# A nanobody against an MmcQ/YjbR family protein

The target, an MmcQ/YjbR family DNA-binding protein from Alphaproteobacteria: MTTRDLTNKICASLPGSENSDPWKDVGKSADHDGPRHDVWKIGGKMYACVGSKTPGVSVKTDSIETAQMLIDVGLGTKAPYFHRSWVLLNEDVDEDELRHRLIGAYKIIRGKLTKKAQAALPPFEG

The starting nanobody: QVQLVEYGGGSVQAGGYLRLSCVASGSVSSIRSMGWYRQAPGKERELVASISSSGSTRYADSVKGRFTISRDNAKNTVYLQMNSLKPEDTAVYYCAALGKYSLTGLYWGQGTQVTVSS

Predicted structure:
């Protein structure tokens, strides 16, 4: 199972989590026919992204310091085009690490939604 | 939650050695990676060494060959053996731990002073 497949499986299981591909179709995107992006959102806001050409998974973390420590310990690199609190996890991270980071990213973004928006989502136990 | 407490700081002459330890308590099963950071006055905090739960290690270039990080999982303790100390190693040394993300991100100890005099 590829890192993309595992990421998509985990993210699809999270309550209210939605997939999108911003390059999909509708316009004259020069590269719309390549491997798809998998952008995962909660409440309309992104928490994880699998790019079409860059190996690995970009995920939101709770701080610049957390993202830097993940890089420092060799689990990821700077996520290009994202705020410094994001990290691009390596494709070789084990499944347990990937799962924890994806669930964490989901919780961070879900928790930043307004209280009304959070209440409108399916419940999440943890 | 996780608490981290550093031990073993102190003053030594250049060329000397020290061994730091960091004891974790609380929700220790949630810890994935641990490491040592240091911050000298007027400088940014920098990674010194880290160790994963599987035992893989990483070192800053400035300490390679002189410092060794190790982990005793039975005691929830991480050690930093610091040999051939130089005045530029003078800093507050902090233990840090990455937790499982569902509840926690990054934990820090309060720091221990290491002073290396010429």
């Amino acid at each position: 199972m590829t890192t993309r497949d595992l990421t998509n499986k985990i993210c699809a299981s999270l309550p209210g989590s939605e997939n999108s591909d911003p390059w999909k179709d509708v316009g004259k995107s020069a590269d719309h026919d390549g491997p798809r992006h998998d952008v995962w959102k909660i409440g309309g806001k992104m928490y994880a992204c699998v790019g079409s050409k860059t190996p690995g998974v970009s995920v939101k973390t709770d701080s610049i310091e957390t993202a830097q420590m993940l890089i420092d310990v060799g689990l990821g690199t700077k996520a290009p085009y994202f705020h410094r609190s994001w990290v691009l996890l390596n494709e070789d991270v084990d499944e347990d690490e990937l799962r924890h980071r994806l669930i964490g990213a989901y919780k961070i973004i879900r928790g930043k939604l307004t209280k009304k928006a959070q209440a409108a989502l399916p419940p999440f136990e943890g | 939650q996780v608490q981290l407490v550093e031990y073993g700081g102190g003053s030594v002459q250049a060329g000397g050695y020290l061994r730091l330890s960091c004891v974790a308590s609380g929700s220790v099963s949630s810890i994935r990676s641990m490491g040592w950071y240091r911050q000298a006055p007027g400088k940014e905090r920098e990674l010194v060494a880290s160790i994963s739960s599987s035992g893989s290690t990483r070192y800053a270039d400035s300490v390679k060959g002189r410092f060794t990080i190790s982990r005793d999982n039975a005691k929830n303790t991480v050690y930093l053996q610091m040999n051939s100390l130089k005045p530029e190693d003078t800093a507050v040394y902090y233990c840090a731990a990455l937790g499982k993300y569902s509840l926690t991100g990054l934990y820090w100890g309060q720091g221990t002073q290491v002073t290396v005099s010429s």

Numbering runs sequentially along each chain, without an antibody scheme. All structures and outcomes here are computed, and no affinity has been measured.

The site lies mainly on two target helices. One presents Met69, Leu70 and Val73 alongside acidic Glu65 and Asp72, and meets the binder's framework, CDR2 and the base of CDR3. The other carries Asp96, Glu97, His100 and Arg101, with Asp94 in the preceding loop, and meets CDR1 and CDR3. The starting design is our first lead, and each step builds on the current lead.

## The surface around target Met69 and Val73

The G35E, S50I variant is predicted to bind far more weakly than the current lead. Binder Gly35 in CDR1 grazes target Met69, and Ser50 in CDR2 rests on target Val73. The variant has no reliable pose, so crowding by the larger side chains is only a guess.

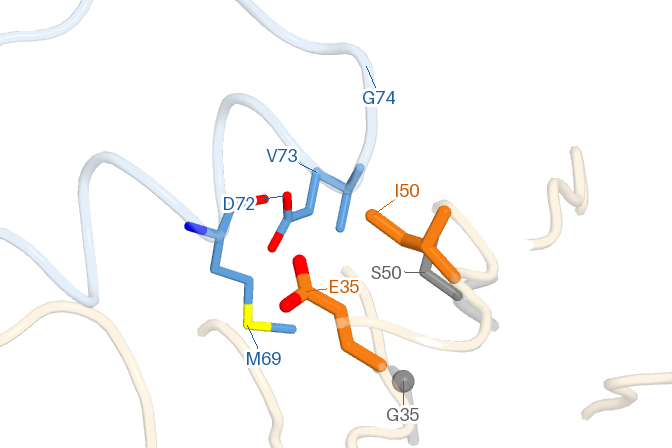
S50I and G35E superposed on the earlier pose near target Met69, Asp72 and Val73, with old side chains gray, new ones orange and target residues blue. These views use one predicted model apiece and draw its polar contacts as dashes; the text follows the consensus of the predictions, so the two can differ.

The predicted consequence of G99L is weakened binding. The backbone of binder Gly99, in CDR3, hydrogen-bonds to target Arg101, whereas the leucine variant cannot be placed confidently. Perhaps the loop, in this setting, needs glycine's freedom.

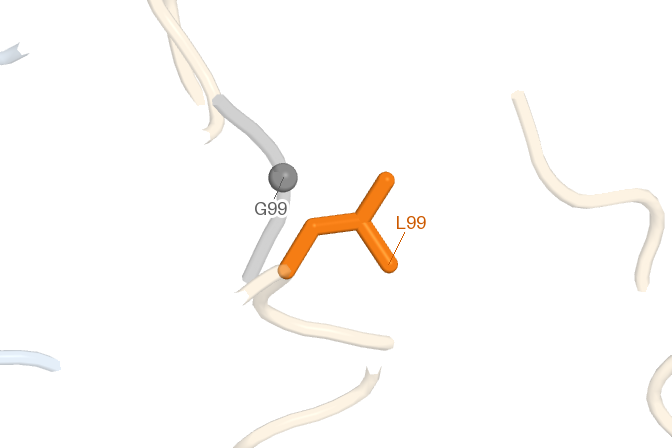
G99L, with no target residue near enough to draw.

Adding L98I and L106K is expected to make binding much weaker. In CDR3, binder Leu98 covers target Met69, Leu70 and Val73, while Leu106 lies against target Glu65 and Met69. No dependable pose emerges; altered branching or a charge beside the methionine could spoil that nonpolar fit.

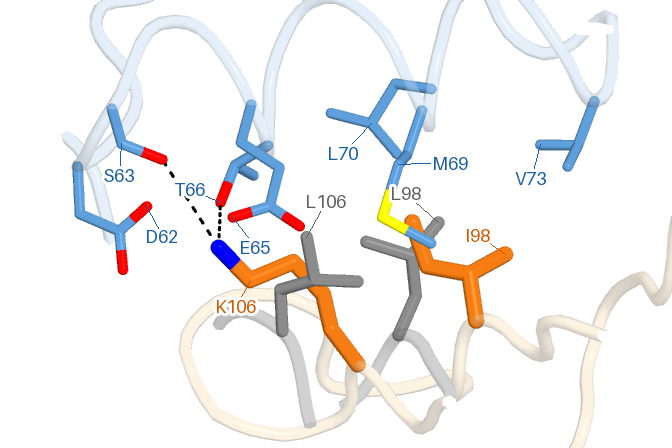
L98I and L106K near target Glu65, Thr66, Met69, Leu70 and Val73.

Next come R58N, A96W and A97Y, and the modelled hold is far looser. Binder Arg58 in CDR2 hydrogen-bonds to the backbone of target Asp72, and both alanines, at the base of CDR3, sit near target Met69. Aromatic rings may not fit there, though the uncertain pose prevents assigning blame. The starting design remains the current lead.

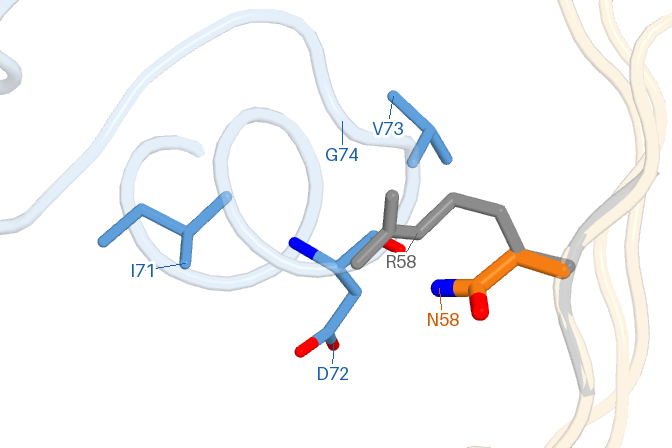
R58N superposed on the earlier pose, beside target Asp72, Val73 and Gly74.

With R32L, S33G and L103Y, predicted binding improves greatly, and all are carried forward. In CDR1, binder Arg32 gives up salt bridges to target Asp94, Asp96 and Glu97, and its leucine replacement settles on target Val73, which Gly33 only brushes. In CDR3, Tyr103 reaches target His100 and Ile103, where leucine had no steady partner. The pose shifts, and binder Ser50 takes over from Tyr37 in hydrogen-bonding to target Asp72. Nonpolar packing may be worth more here than those salt bridges, but no swap can be credited alone.

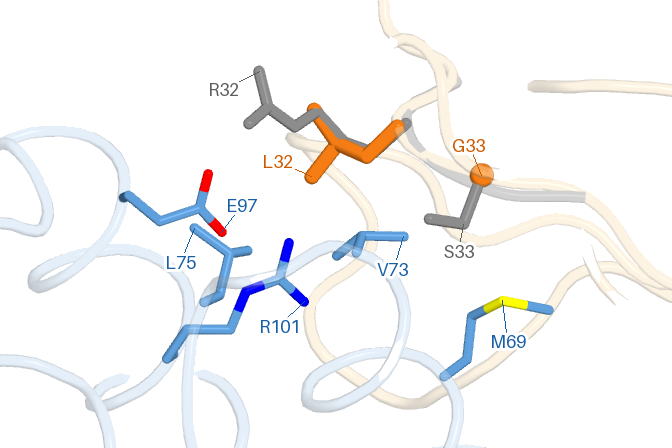
R32L and S33G near target Met69, Val73 and Glu97, with the earlier binder superposed on the new pose.

## CDR2 and CDR3 at the acidic edges

The S52I, S102P, L106P variant is predicted to bind more weakly than the current lead. Binder Ile52 still meets target Val73, and Pro106 keeps leucine's partners, target Glu65, Thr66 and Met69. Pro102, however, loses serine's backbone hydrogen bond to target Arg101. The pose moves, taking binder Leu32 off target Val73, possibly because the prolines constrain CDR3.

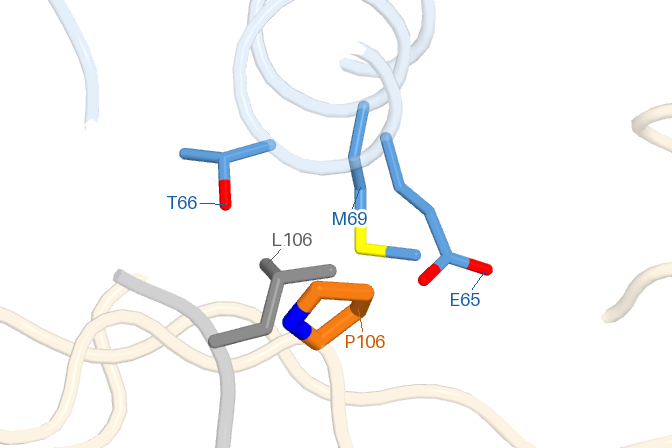
L106P against target Glu65, Thr66 and Met69.

The expected consequence of M34T and K100R is preserved binding. Binder position 34 skims target Met69 either way. Arg100 lacks lysine's salt bridge to target Asp94 and backbone bond to target Arg101, suggesting that these are dispensable. The current lead stays.

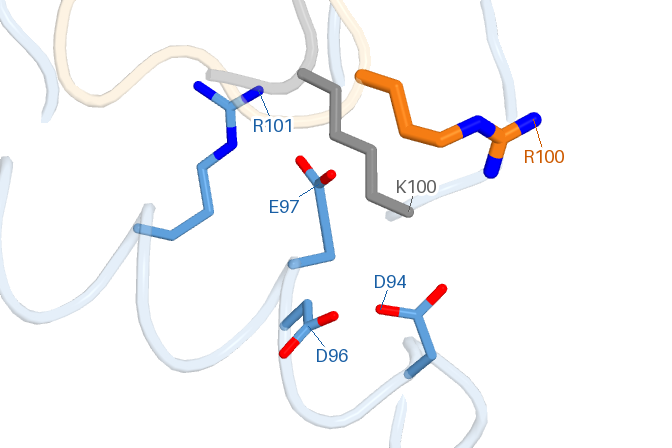
K100R near target Asp94, Asp96, Glu97 and Arg101.

Adding R58K, Y101S and T104N should leave predicted binding about the same, and they are not kept. Binder Lys58 preserves the salt bridge that arginine now makes to target Asp72. Ser101 lets go of target His100, and position 104 remains marginal. Positive charge at 58 seems sufficient, and the ring at 101 optional.

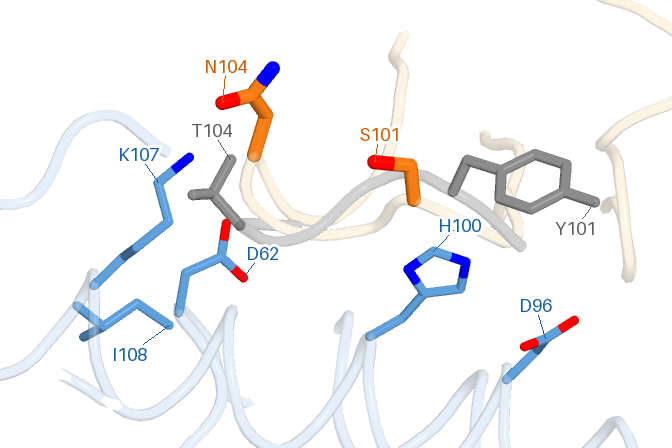
T104N and Y101S near target Asp62, Asp96, His100 and Lys107.

Pair S52E with R58K, and the predicted hold is looser. Binder Glu52 still touches target Val73 and Lys58 still bridges to target Asp72, but packing by Lys58 and Ser50 diminishes. Since R58K was tolerated a step ago, I suspect the glutamate, an acid placed against a valine and near an aspartate.

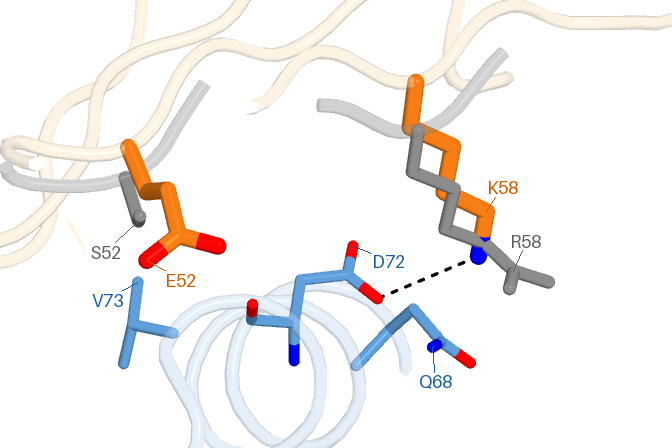
R58K and S52E beside target Gln68, Asp72 and Val73.

With S54D and K100R, computed binding improves, giving a new lead. Binder position 54, in CDR2, has no steady target contact before or after. Arg100 this time retains the salt bridge to target Asp94, though not the backbone bond to target Arg101, and binder Tyr101 gains packing on target Asp96. K100R brought no gain alongside M34T, so the source of this improvement is unclear.

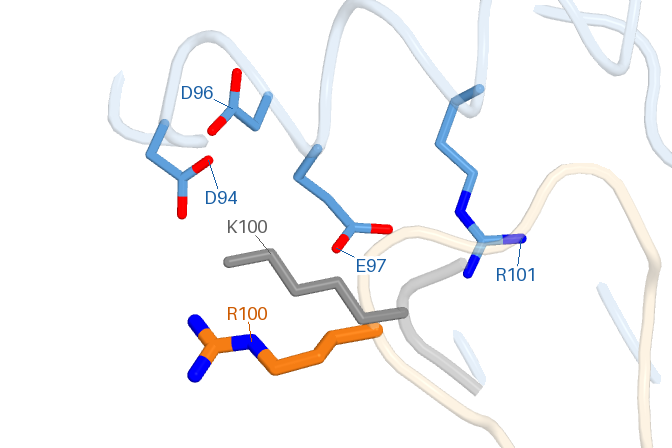
K100R beside target Asp94, Asp96, Glu97 and Arg101.

## CDR3 along the target's His100 helix

The Y103T, G105H variant is expected to bind much more weakly. Binder Thr103 loses tyrosine's packing on target His100 and Ile103, while His105, like glycine, only grazes target Asp62 and Thr66. Either lost packing or a loop strained by replacing glycine could be responsible.

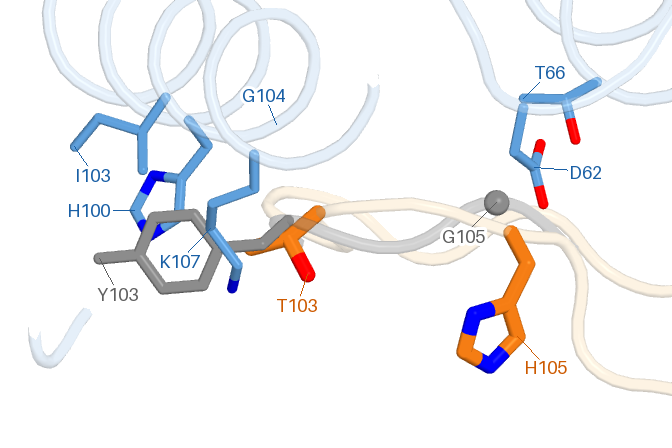
Y103T and G105H near target Asp62, Thr66, His100 and Ile103.

The predicted consequence of M34R, S50L and Y103H is weakened binding. Binder Arg34 stays marginal, and Leu50 touches target Asp72 but cannot supply serine's hydrogen bond. His103 trades packing on target His100 and Ile103 for a backbone bond to His100. Putting a nonpolar group against the aspartate is one plausible cost.

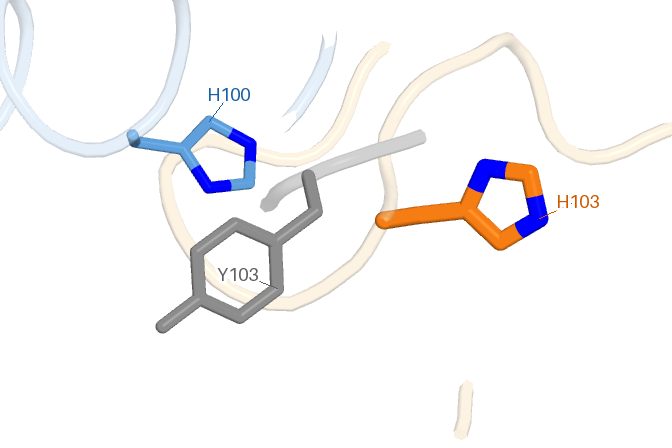
Y103H beside target His100, with the earlier binder superposed on the variant's pose.

Adding G99L to the current lead is predicted to make binding tighter, and it is carried forward. Binder Leu99 keeps the backbone bond to target Arg101 without any side-chain packing, and binder Arg100 loses its salt bridge to target Asp94. Those contacts do not explain the gain. The same swap hurt the starting design, so its effect depends on context; perhaps leucine steadies a loop shape suited to the shifted pose.

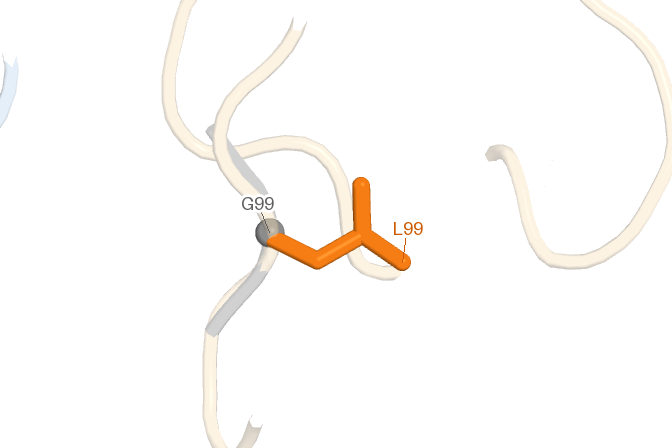
G99L, with no target residue within drawing distance.

After Y101N, S102T and Y103L, the modelled hold is neither tighter nor looser, and the current lead stands. Binder Asn101 loses tyrosine's hydrogen bond to target Asp94 but keeps the backbone bonds to target Glu97 and His100. Thr102 is as peripheral as serine, and Leu103 packs on target His100 and Ile103 as tyrosine does. Neither ring appears essential.

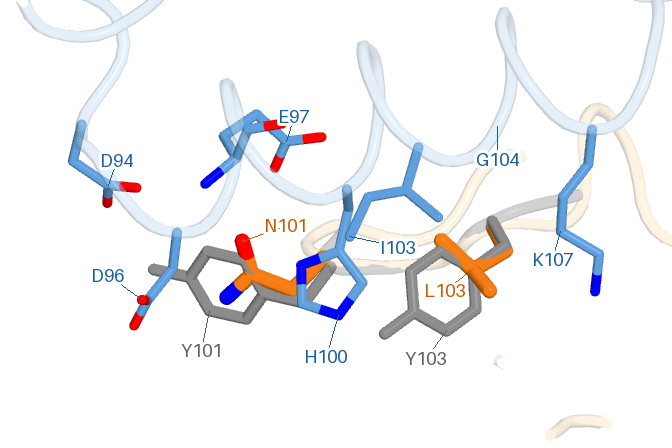
Y101N and Y103L along target Asp94, Glu97, His100 and Ile103.

With S50H, L98Y and L99I, predicted binding weakens. Binder Tyr98 keeps target Met69 and Leu70 and adds hydrogen bonds to target Glu97 and Arg101. Yet His50 loses serine's bond to target Asp72, and the backbone bonds from binder positions 99 and 104 to target Arg101, and from 105 to target Asp62, disappear. The new contacts apparently cannot repay those losses.

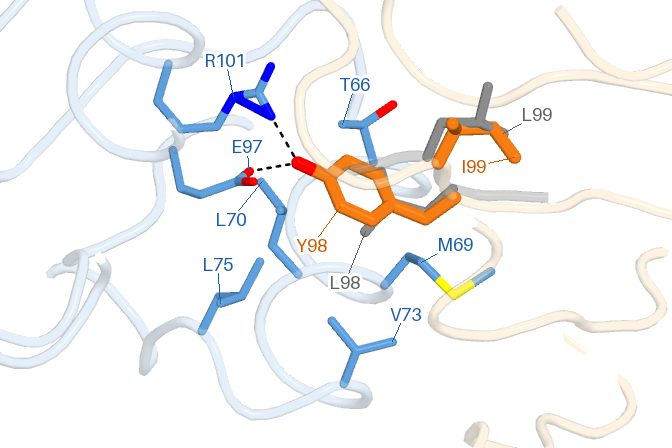
L98Y and L99I among target Met69, Leu70, Glu97 and Arg101.

The L99H, R100K, L106T variant is predicted to bind far more weakly. Binder His99 loses the backbone bond to target Arg101, although Lys100 gains one to target His100. Thr106 retains only target Met69, releasing Glu65 and Thr66, and binder Leu32 slips off target Val73. Contact with both helices suffers, which probably accounts for the drop.

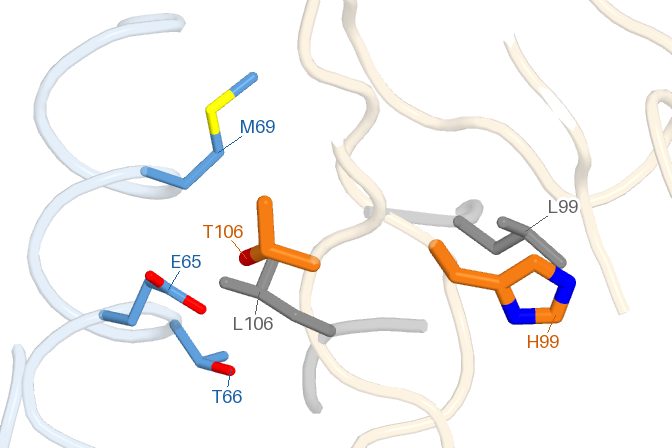
L106T and L99H, with target Glu65, Thr66 and Met69.

The expected consequence of Y101N and S102N is preserved binding, so the current lead is retained. Binder Asn101 again keeps the backbone bonds to target Glu97 and His100, and Asn102 adds one to target Arg101. This stretch seems to work largely through its main chain.

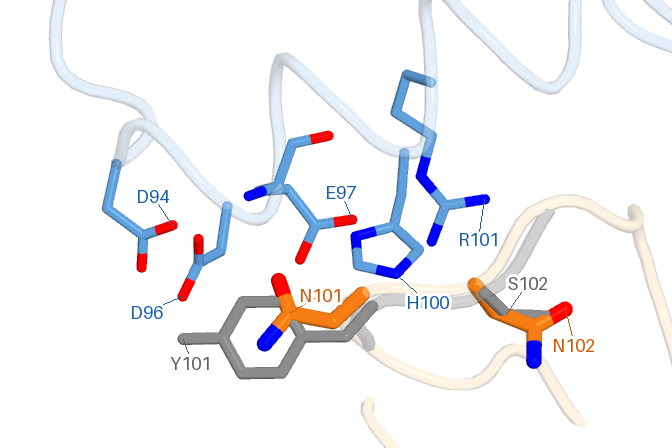
Y101N and S102N near target Asp94, Glu97, His100 and Arg101.

Adding Y103A should leave computed binding about the same, and it is not adopted. Binder Ala103 still touches target Ile103 but leaves His100. The ring therefore seems dispensable in this lead, which makes G105H the likelier culprit in its earlier pairing with Y103T.

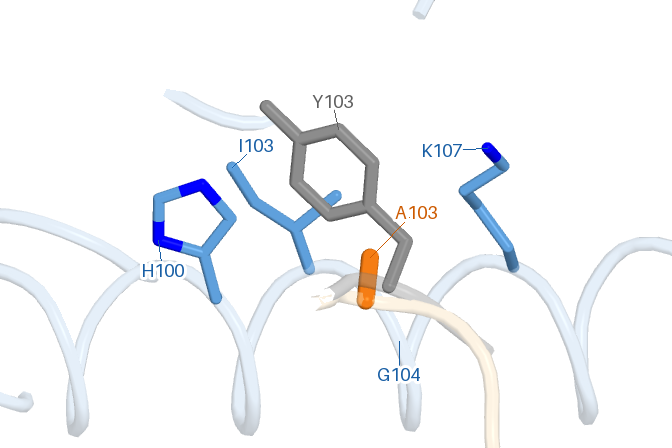
Y103A beside target His100, Ile103 and Lys107.

## What this target wants

The best design carries R32L, S33G, S54D, G99L, K100R and L103Y. It has a confidently modelled interface and is predicted to bind far better than the start.

Its sequence: QVQLVEYGGGSVQAGGYLRLSCVASGSVSSILGMGWYRQAPGKERELVASISSDGSTRYADSVKGRFTISRDNAKNTVYLQMNSLKPEDTAVYYCAALLRYSYTGLYWGQGTQVTVSS

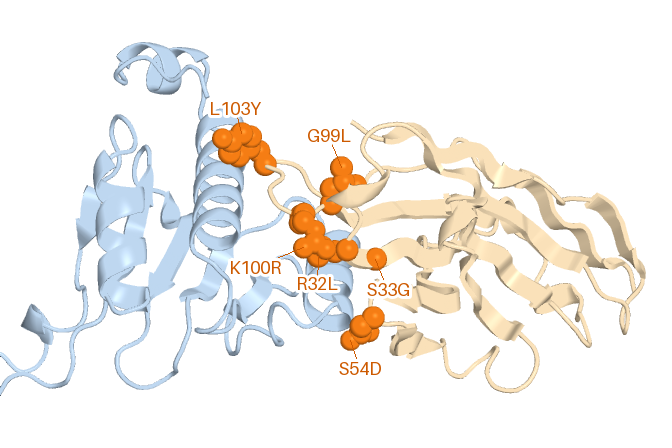
The whole final complex, target pale blue and binder pale orange, with side chains that differ from the start as orange spheres.

The predictions favor nonpolar cover for the target's Met69 helix: binder Leu32 on Val73, Leu98 on Met69 and Leu70, and Leu106 across Glu65, Thr66 and Met69, supported by framework Tyr37 and Trp108. At target Asp72 they favor a small hydrogen-bonding side chain at binder position 50 and a positive one at 58.

Along the other helix, they favor a CDR3 whose backbone bonds to target Glu97, His100 and Arg101. Leucine at binder position 99 helps, but only once the other swaps are in place. Side chains at 101 and 103 are fairly forgiving, and salt bridges to target Asp94, Asp96 and Glu97 are not required.

The predictions argue against enlarging binder positions 35, 50, 52, 96, 97 and 105, putting prolines in CDR3, or replacing Leu98 or Leu106. Each of those warnings comes from combined swaps, so the blame on any single position remains an inference.